An aspartate on a loop of the target, followed by a glycine and a pair of arginines, marks the site considered here. The target is a small ubiquitin-related modifier (SUMO) from asterid plants, and the binder is an antibody Fv.

Target sequence: MDVCCLQDGNELFFRIRRSTQLKKLMGAYCDRQSMELNSVAFLFDGRRLRAEQTPHELEMEDGDEIDAMLHQTGGASA

Starting design: VH: DVKLQESGGGSVKLGGSLKLSCVVSGFSFSRYWYSWVRQTPEKRLELVAVINKDGSQTYYPDNVKGRFTISRDNAENTLYLQMSSLKSEDTALYYCARSSQRSRIAYYWGQGTSVTVSS VL: DIQLTQSPASLAVSLGQRATISCRASQSVRSDGVDLLHWYQHKPGQPPKLLIKYAKLLDSGVPARFSGSGSGTDFTLNIHPVEEEDTATYYCQHGKTIPSTFGGGTKLEIK

Backbone model:
Amino acid sequence: MDVCCLQDGNELFFRIRRSTQLKKLMGAYCDRQSMELNSVAFLFDGRRLRAEQTPHELEMEDGDEIDAMLHQTGGASA
Amino acid sequence: DVKLQESGGGSVKLGGSLKLSCVVSGFSFSRYWYSWVRQTPEKRLELVAVINKDGSQTYYPDNVKGRFTISRDNAENTLYLQMSSLKSEDTALYYCARSSQRSRIAYYWGQGTSVTVSS
Amino acid sequence: DIQLTQSPASLAVSLGQRATISCRASQSVRSDGVDLLHWYQHKPGQPPKLLIKYAKLLDSGVPARFSGSGSGTDFTLNIHPVEEEDTATYYCQHGKTIPSTFGGGTKLEIK
């Protein structure tokens, strides 16, 4: 399934299986952005995600969006 | 590419009825929650109806509950708002929006359709 | 219900300066470590546009001169530098409880 990961208006797309733990997506995102995993909060519909959760248990569907928030925000990425 | 287009607005007398439509294109209509939000003449924004993906769950604030019915036709990519027993305070510009389940974010809005309720 | 109070009701800001808009909630809008408070821009003749999610996260395509801050009950939208196209009314919205409500709006003008 395809998942869109958003950070400050930027979009990255990932393909993962519904049974795959989200830590794979989170790790791939952080590696691509050169970020530490513990510096990013991942959100699905306003819920903080945990690395051990799967798209299946969250009832995610193809094309669903995950928001990535740096712990310090408010325009710093400019 | 994402478009929400409302229609069906107009003038109606107190106690009357009106049905609004919202045609959605540019994404998979059936995958999302939708809402109706109105802007009053005083420029306040008010949520007036919410519907989940298959239409099995709906929500209405108390001031429209029992008078407004939100529905959807996933085969036609169309959202509806049936309004009845209309009051003067229902005069507003009515927007449809793609919304989220828990966070209540209204991601995309239409241009709105105007409803005027007169005596 | 949670009430959102915006201040000021209107403001005029010189081109290139900072506009600061406040939104205060009658109860905390924080849930599960996340502030369920969002900001919208409404320009005359256009539909409302989502600017900021979860108090601080810019929506796709929103310029970096917009920023959000705050937590719990007190939130701020900042625009710096202010540009001509920023003339609009700005609304906060919470998603913490049912019903979800909007603030009363803040009208921004460029002087």

Binder residues are labelled VH or VL, unlabelled residues are the target's, and numbering runs sequentially along each chain. Every structure and effect described here comes from a model's prediction of the interface, and none is measured.

At the start, VH Arg102 and VH Ser103 in CDR-H3 hydrogen-bond to the loop aspartate, Asp45. VH Arg31 and VH Lys53 pair with an acidic loop around Glu61. VL Tyr54 lies across Leu43, Gly46, Asp67 and Met69, while VL Lys53 forms a salt bridge with Asp67. This design is the first running best.

The first mutant combines VH Arg31 to Leu, VL Lys53 to Arg and VL Asp59 to Asn, and ranks worse. Leucine in CDR-H1 rests on Gly63 but cannot keep the salt bridges to Glu61 and Asp64. The new framework arginine pairs with Asp8 instead of Asp67, and the pose shifts, costing CDR-H3 its backbone bonds to Asp45.

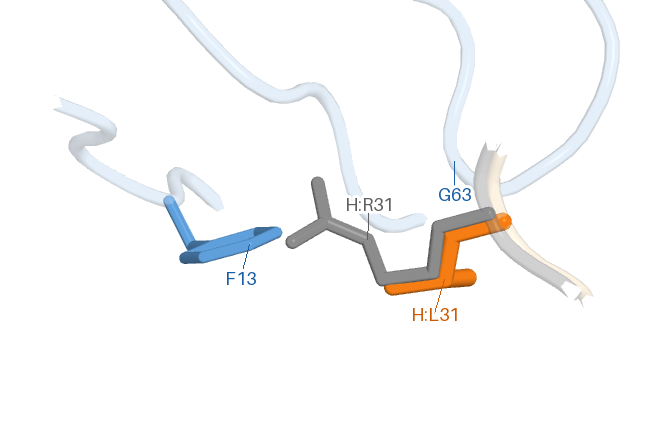
VH Arg31 to Leu near target Phe13 and Gly63, with the old side chain gray, the new one orange and the target blue. Dashes in these pictures mark polar contacts in a single prediction; the text counts only contacts that most of the models share.

Changing VH Arg102 to Thr, VL Lys53 to Tyr and VL Tyr54 to Phe is computed to be strongly unfavorable. The model finds no reliable placement for this mutant. It gives up the arginine that lay against Asp45 and Arg47, the charge facing Asp67 and the tyrosine hydroxyl, a likely partner for the Gly46 backbone.

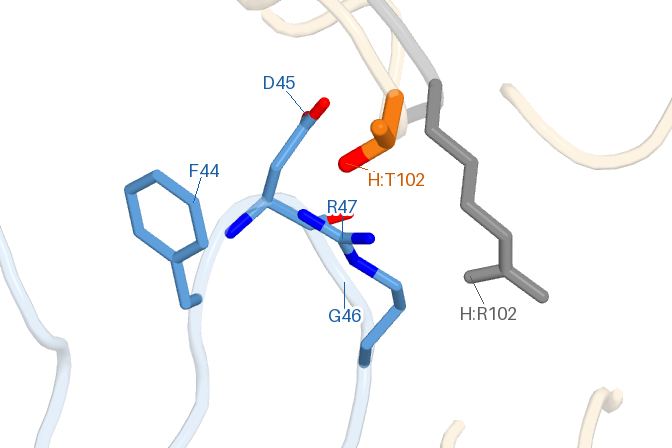
VH Arg102 to Thr, overlaid beside target Asp45, Gly46 and Arg47.

With VL Lys53 to Asn, VL Tyr54 to Asn and VL Leu58 to Arg, predicted affinity falls sharply and the pose becomes uncertain. Asparagine offers neither a charge for Asp67 nor a ring to cover Leu43 and Met69, and the CDR-L2 leucine that rested on Asp8 is gone too. Any of these losses could matter.

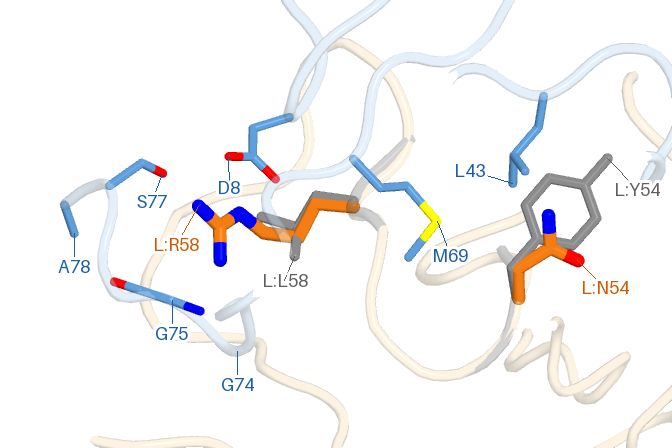
VL Tyr54 to Asn and VL Leu58 to Arg, overlaid near target Asp8, Leu43 and Met69.

The mutant with VH Ser100 to Gly, VH Arg102 to Trp and VL Leu36 to Arg is predicted to bind more tightly, and becomes the running best. Where the CDR-L1 leucine only grazed Gly46, arginine hydrogen-bonds to its backbone. The glycine remains at the fringe of Asp45, and the tryptophan makes no consistent contact in this model. VH Tyr107 now bonds to Asp45, VL Asp32 to Arg48 and VL Lys53 to Glu65, while VH Ser103 lets go of Asp45 and VH Lys53 of Glu61. No single change can take the credit.

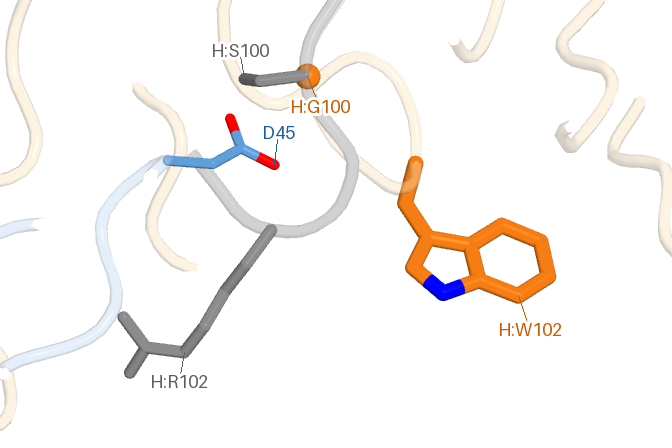
VH Arg102 to Trp and VH Ser100 to Gly, with target Asp45.

VL Asp32 to Trp, in CDR-L1, ranks far worse. The aspartate lay against Arg48 and bonded to it through its own backbone, whereas the mutant has no dependable pose. A small acid plausibly suits this basic neighbor better than a bulky ring.

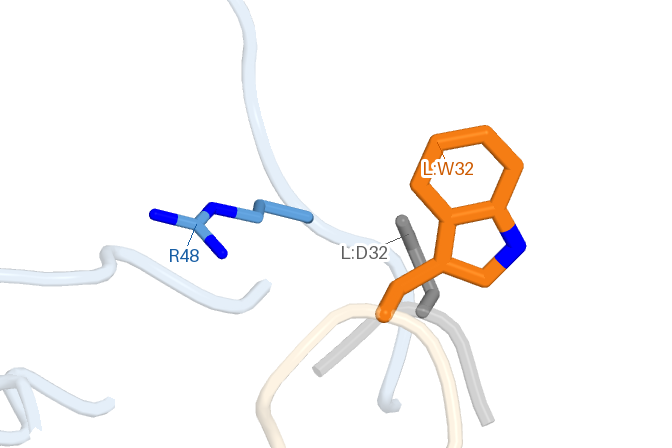
VL Asp32 to Trp beside target Arg48.

Together, VH Tyr32 to Ser, VH Tyr107 to Phe and VL Asp59 to Leu make the design much less likely to bind, by the model. Leucine removes a negative charge close to Glu65, which might be expected to help. However, phenylalanine lacks the hydroxyl that bonded to Asp45, and serine loses a faint touch on Asp64. The backbone bonds from VH Gln101 to Asp45 and VL Gly61 to Gly9 also disappear.

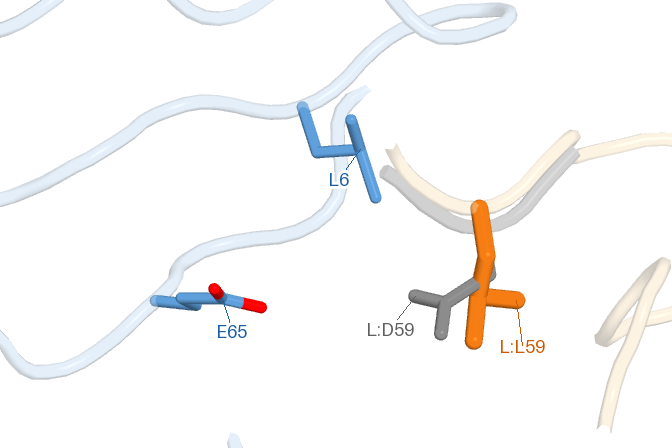
VL Asp59 to Leu near target Leu6 and Glu65.

VL Lys53 to Tyr, this time alone, is strongly unfavorable in the calculation. The lysine bridged Glu65 and Asp67, which a neutral ring cannot do, and no convincing pose remains. Since arginine here chose another partner in the first mutant, both charge and reach may count.

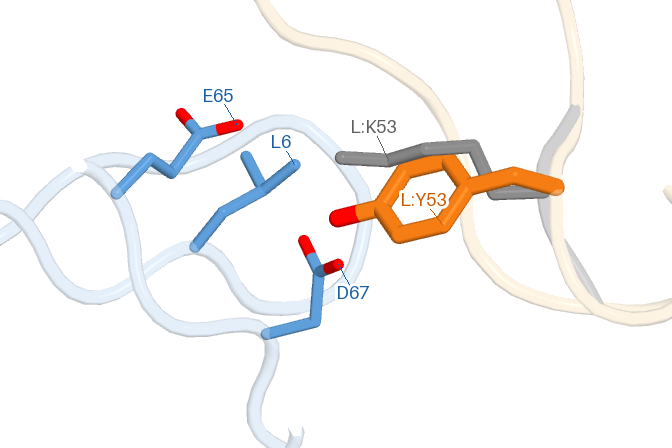
VL Lys53 to Tyr, overlaid near target Leu6, Glu65 and Asp67.

Predicted affinity drops steeply with VL Leu58 to Phe. The ring still meets Asp8, but the backbone bond to Gly9 is lost, along with the VL Lys53 bridge to Glu65 and the VL Ser60 contact with Glu11. The larger side chain may push CDR-L2 out of position.

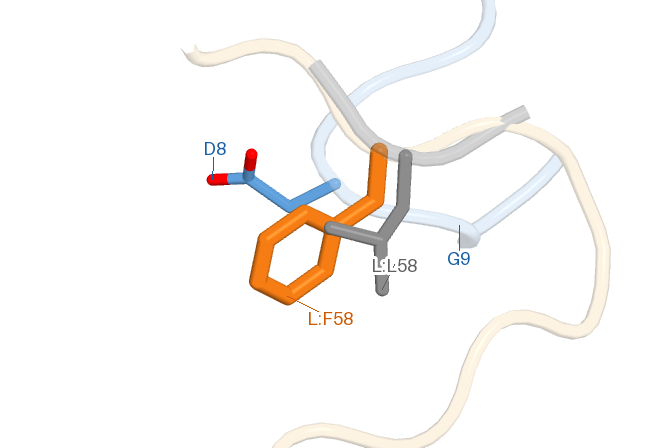
VL Leu58 to Phe beside target Asp8 and Gly9.

VH Gly100 to Lys ranks much worse, and the model cannot settle on a pose. The glycine only brushed Asp45, so lost contacts explain little. Although a positive charge looks attractive there, CDR-H3 may lack room for a long side chain.

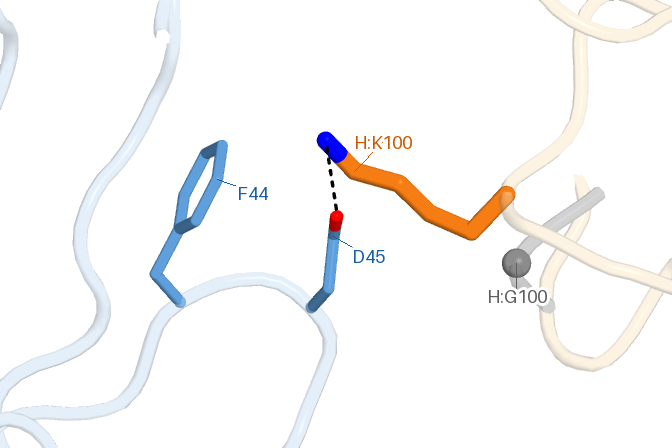
VH Gly100 to Lys near target Phe44 and Asp45.

VL Val34 to Ile is computed to be favorable and joins the running best. Both residues sit against Leu43 from CDR-L1. Isoleucine keeps the branched shape and adds a carbon, probably filling this hydrophobic spot more fully.

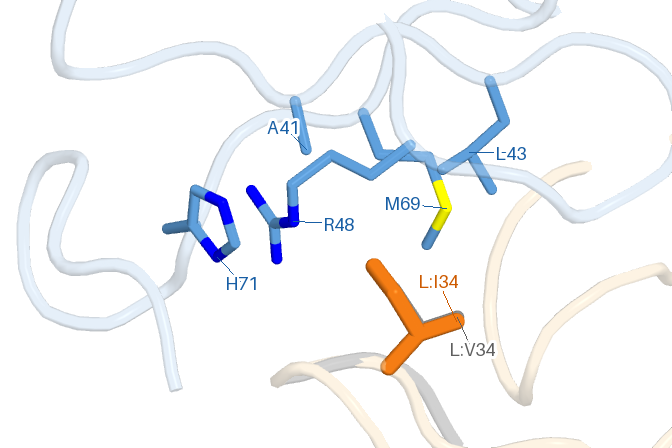
VL Val34 to Ile among target Leu43, Arg48 and Met69.

Combining VH Arg31 to Asn, VH Lys53 to Arg and VH Ser103 to Arg is predicted to weaken binding greatly, leaving the placement unresolved. In the running best, these positions pair with Glu61 and Asp64, pair with Glu59, and hydrogen-bond to Asp45, respectively. Asparagine forfeits the first of these pairings, and an arginine replacing serine may crowd Asp45.

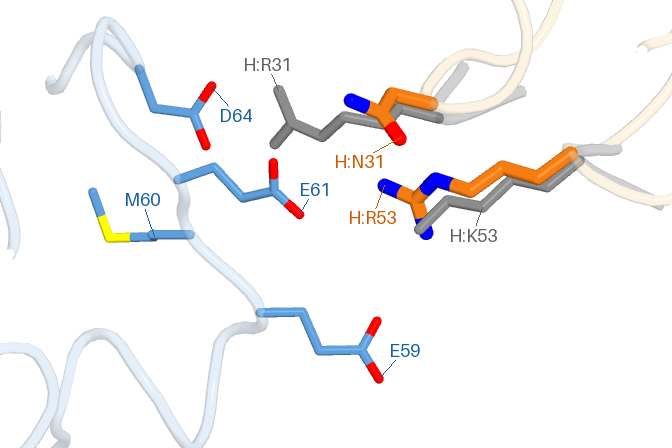
VH Arg31 to Asn and VH Lys53 to Arg, overlaid near target Glu59, Glu61 and Asp64.

The mutant carrying VH Tyr32 to Phe, VL Arg36 to Leu and VL Leu57 to Gln ranks far worse, with no trustworthy pose. The tyrosine hardly reached Asp64. Likelier causes are the loss of the arginine's bond to Gly46 and the polar replacement of a leucine lying against Asp67.

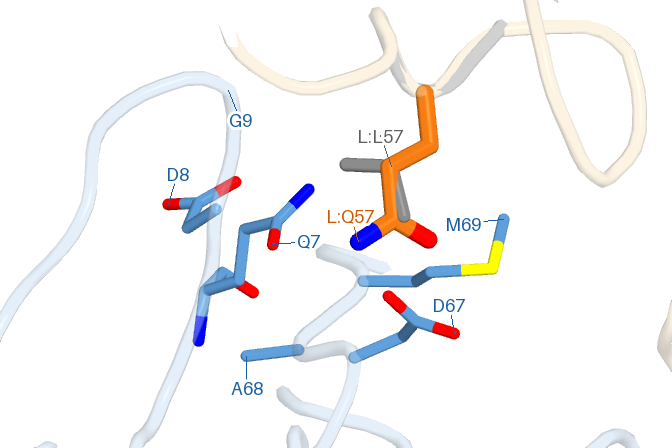
VL Leu57 to Gln, overlaid near target Gln7, Asp67 and Met69.

VH Tyr107 to Trp, VL Asp32 to Ser and VL Ser60 to Thr together lower predicted affinity greatly, and the model cannot place the Fv with confidence. Each alters a polar contact: the tyrosine bonded to Asp45, the serine to Glu11, and the aspartate formed a salt bridge with Arg48. Their separate effects are unknown.

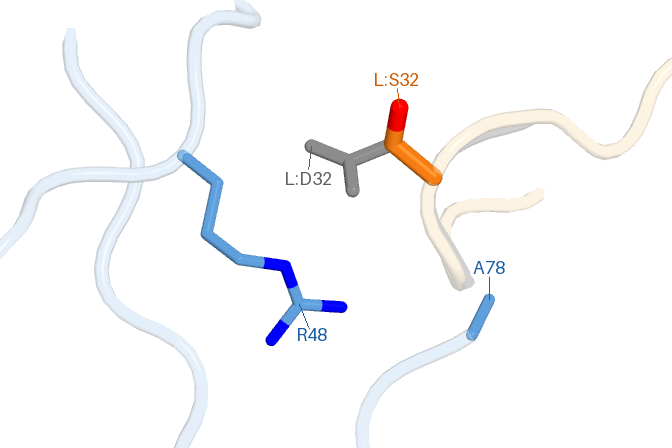
VL Asp32 to Ser, overlaid near target Arg48 and Ala78.

VH Lys53 to Pro, in CDR-H2, is predicted to bind more tightly and is carried forward. The salt bridge to Glu59 goes, and proline makes no lasting contact, so the contacts do not explain the gain. Proline may stiffen the loop in a useful shape.

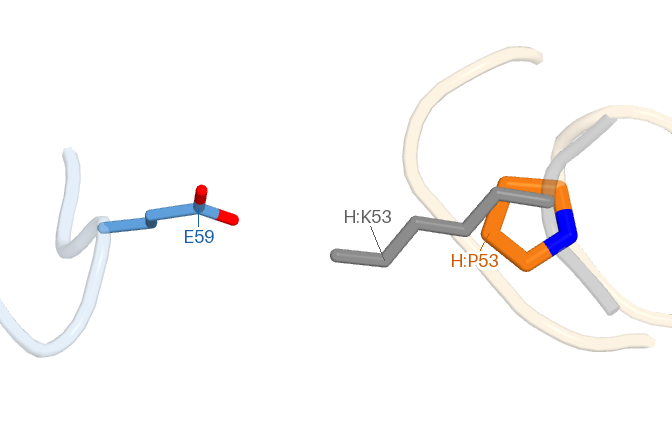
VH Lys53 to Pro near target Glu59.

VL Gly33 to Ala is computed to be very unfavorable. The CDR-L1 glycine skimmed Arg48, whereas alanine meets Gly75 in the target's tail. In CDR-H3, VH Trp102 loses the hold it has by now on Asp45 and Arg47, and VH Ser103 loses its backbone bond to Asp45. Even a methyl group here seems able to unsettle the fit.

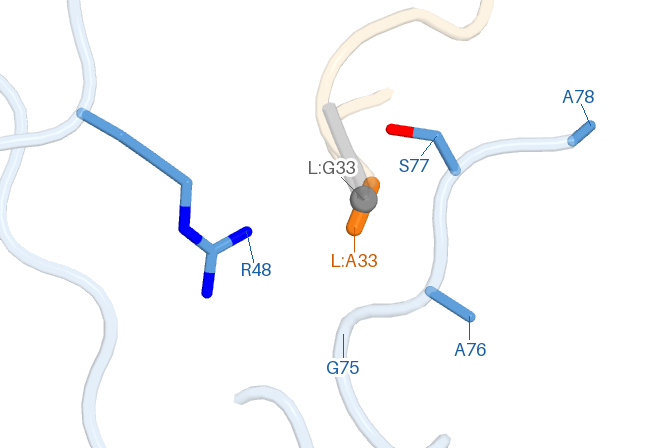
VL Gly33 to Ala near target Arg48 and Gly75.

With VH Arg31 to Ser, the design ranks worse. Serine still hydrogen-bonds to Glu61, but the salt bridges to Glu61 and Asp64 and the bond to the Glu59 backbone vanish. VH Tyr32 picks up contacts with both acids, yet CDR-H3 loosens around Asp45. This acidic loop appears to prefer a long, positive side chain.

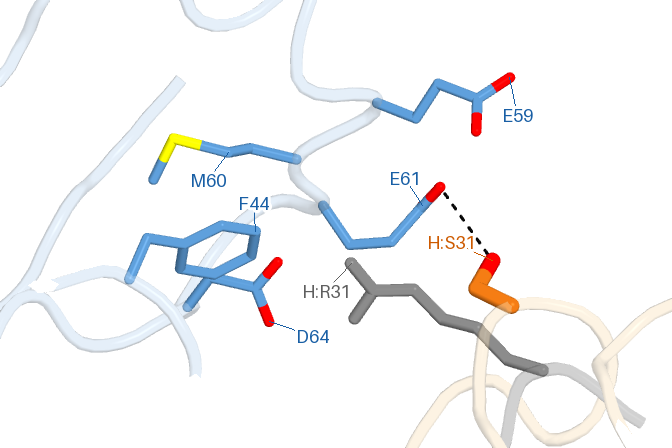
VH Arg31 to Ser near target Glu59, Glu61 and Asp64.

The best design overall carries VH Lys53 to Pro, VH Ser100 to Gly, VH Arg102 to Trp, VL Val34 to Ile and VL Leu36 to Arg. It ranks far better than the start, and its predicted interface is confident.

Final design: VH: DVKLQESGGGSVKLGGSLKLSCVVSGFSFSRYWYSWVRQTPEKRLELVAVINPDGSQTYYPDNVKGRFTISRDNAENTLYLQMSSLKSEDTALYYCARSGQWSRIAYYWGQGTSVTVSS VL: DIQLTQSPASLAVSLGQRATISCRASQSVRSDGIDRLHWYQHKPGQPPKLLIKYAKLLDSGVPARFSGSGSGTDFTLNIHPVEEEDTATYYCQHGKTIPSTFGGGTKLEIK

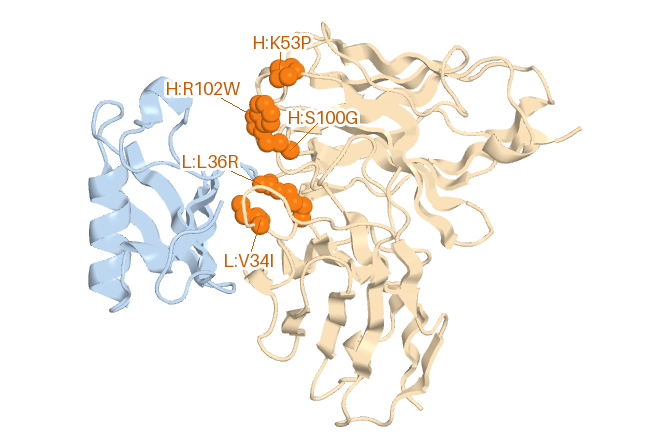
The final complex, with the target pale blue, the binder pale orange and the changed side chains as orange spheres.

The predictions favor a binder that surrounds Asp45 with hydrogen bonds, from the CDR-H3 backbone and the hydroxyls of VH Ser103 and VH Tyr107. They favor positive side chains at VH Arg31 for Glu61 and Asp64 and at VL Lys53 for Asp67, and a small acid at VL Asp32 beside Arg48. VL Ile34, VL Tyr54 and VL Leu57 cover the hydrophobic surface of Leu43 and Met69, with VL Arg36 and VL Tyr54 bonding to the Gly46 backbone. Not every salt bridge is needed, since proline outranks lysine at VH position 53. What the predictions discourage is neutralizing VH Arg31 or VL Lys53, and adding bulk at VH Gly100, VL Asp32, VL Gly33 or VL Leu58.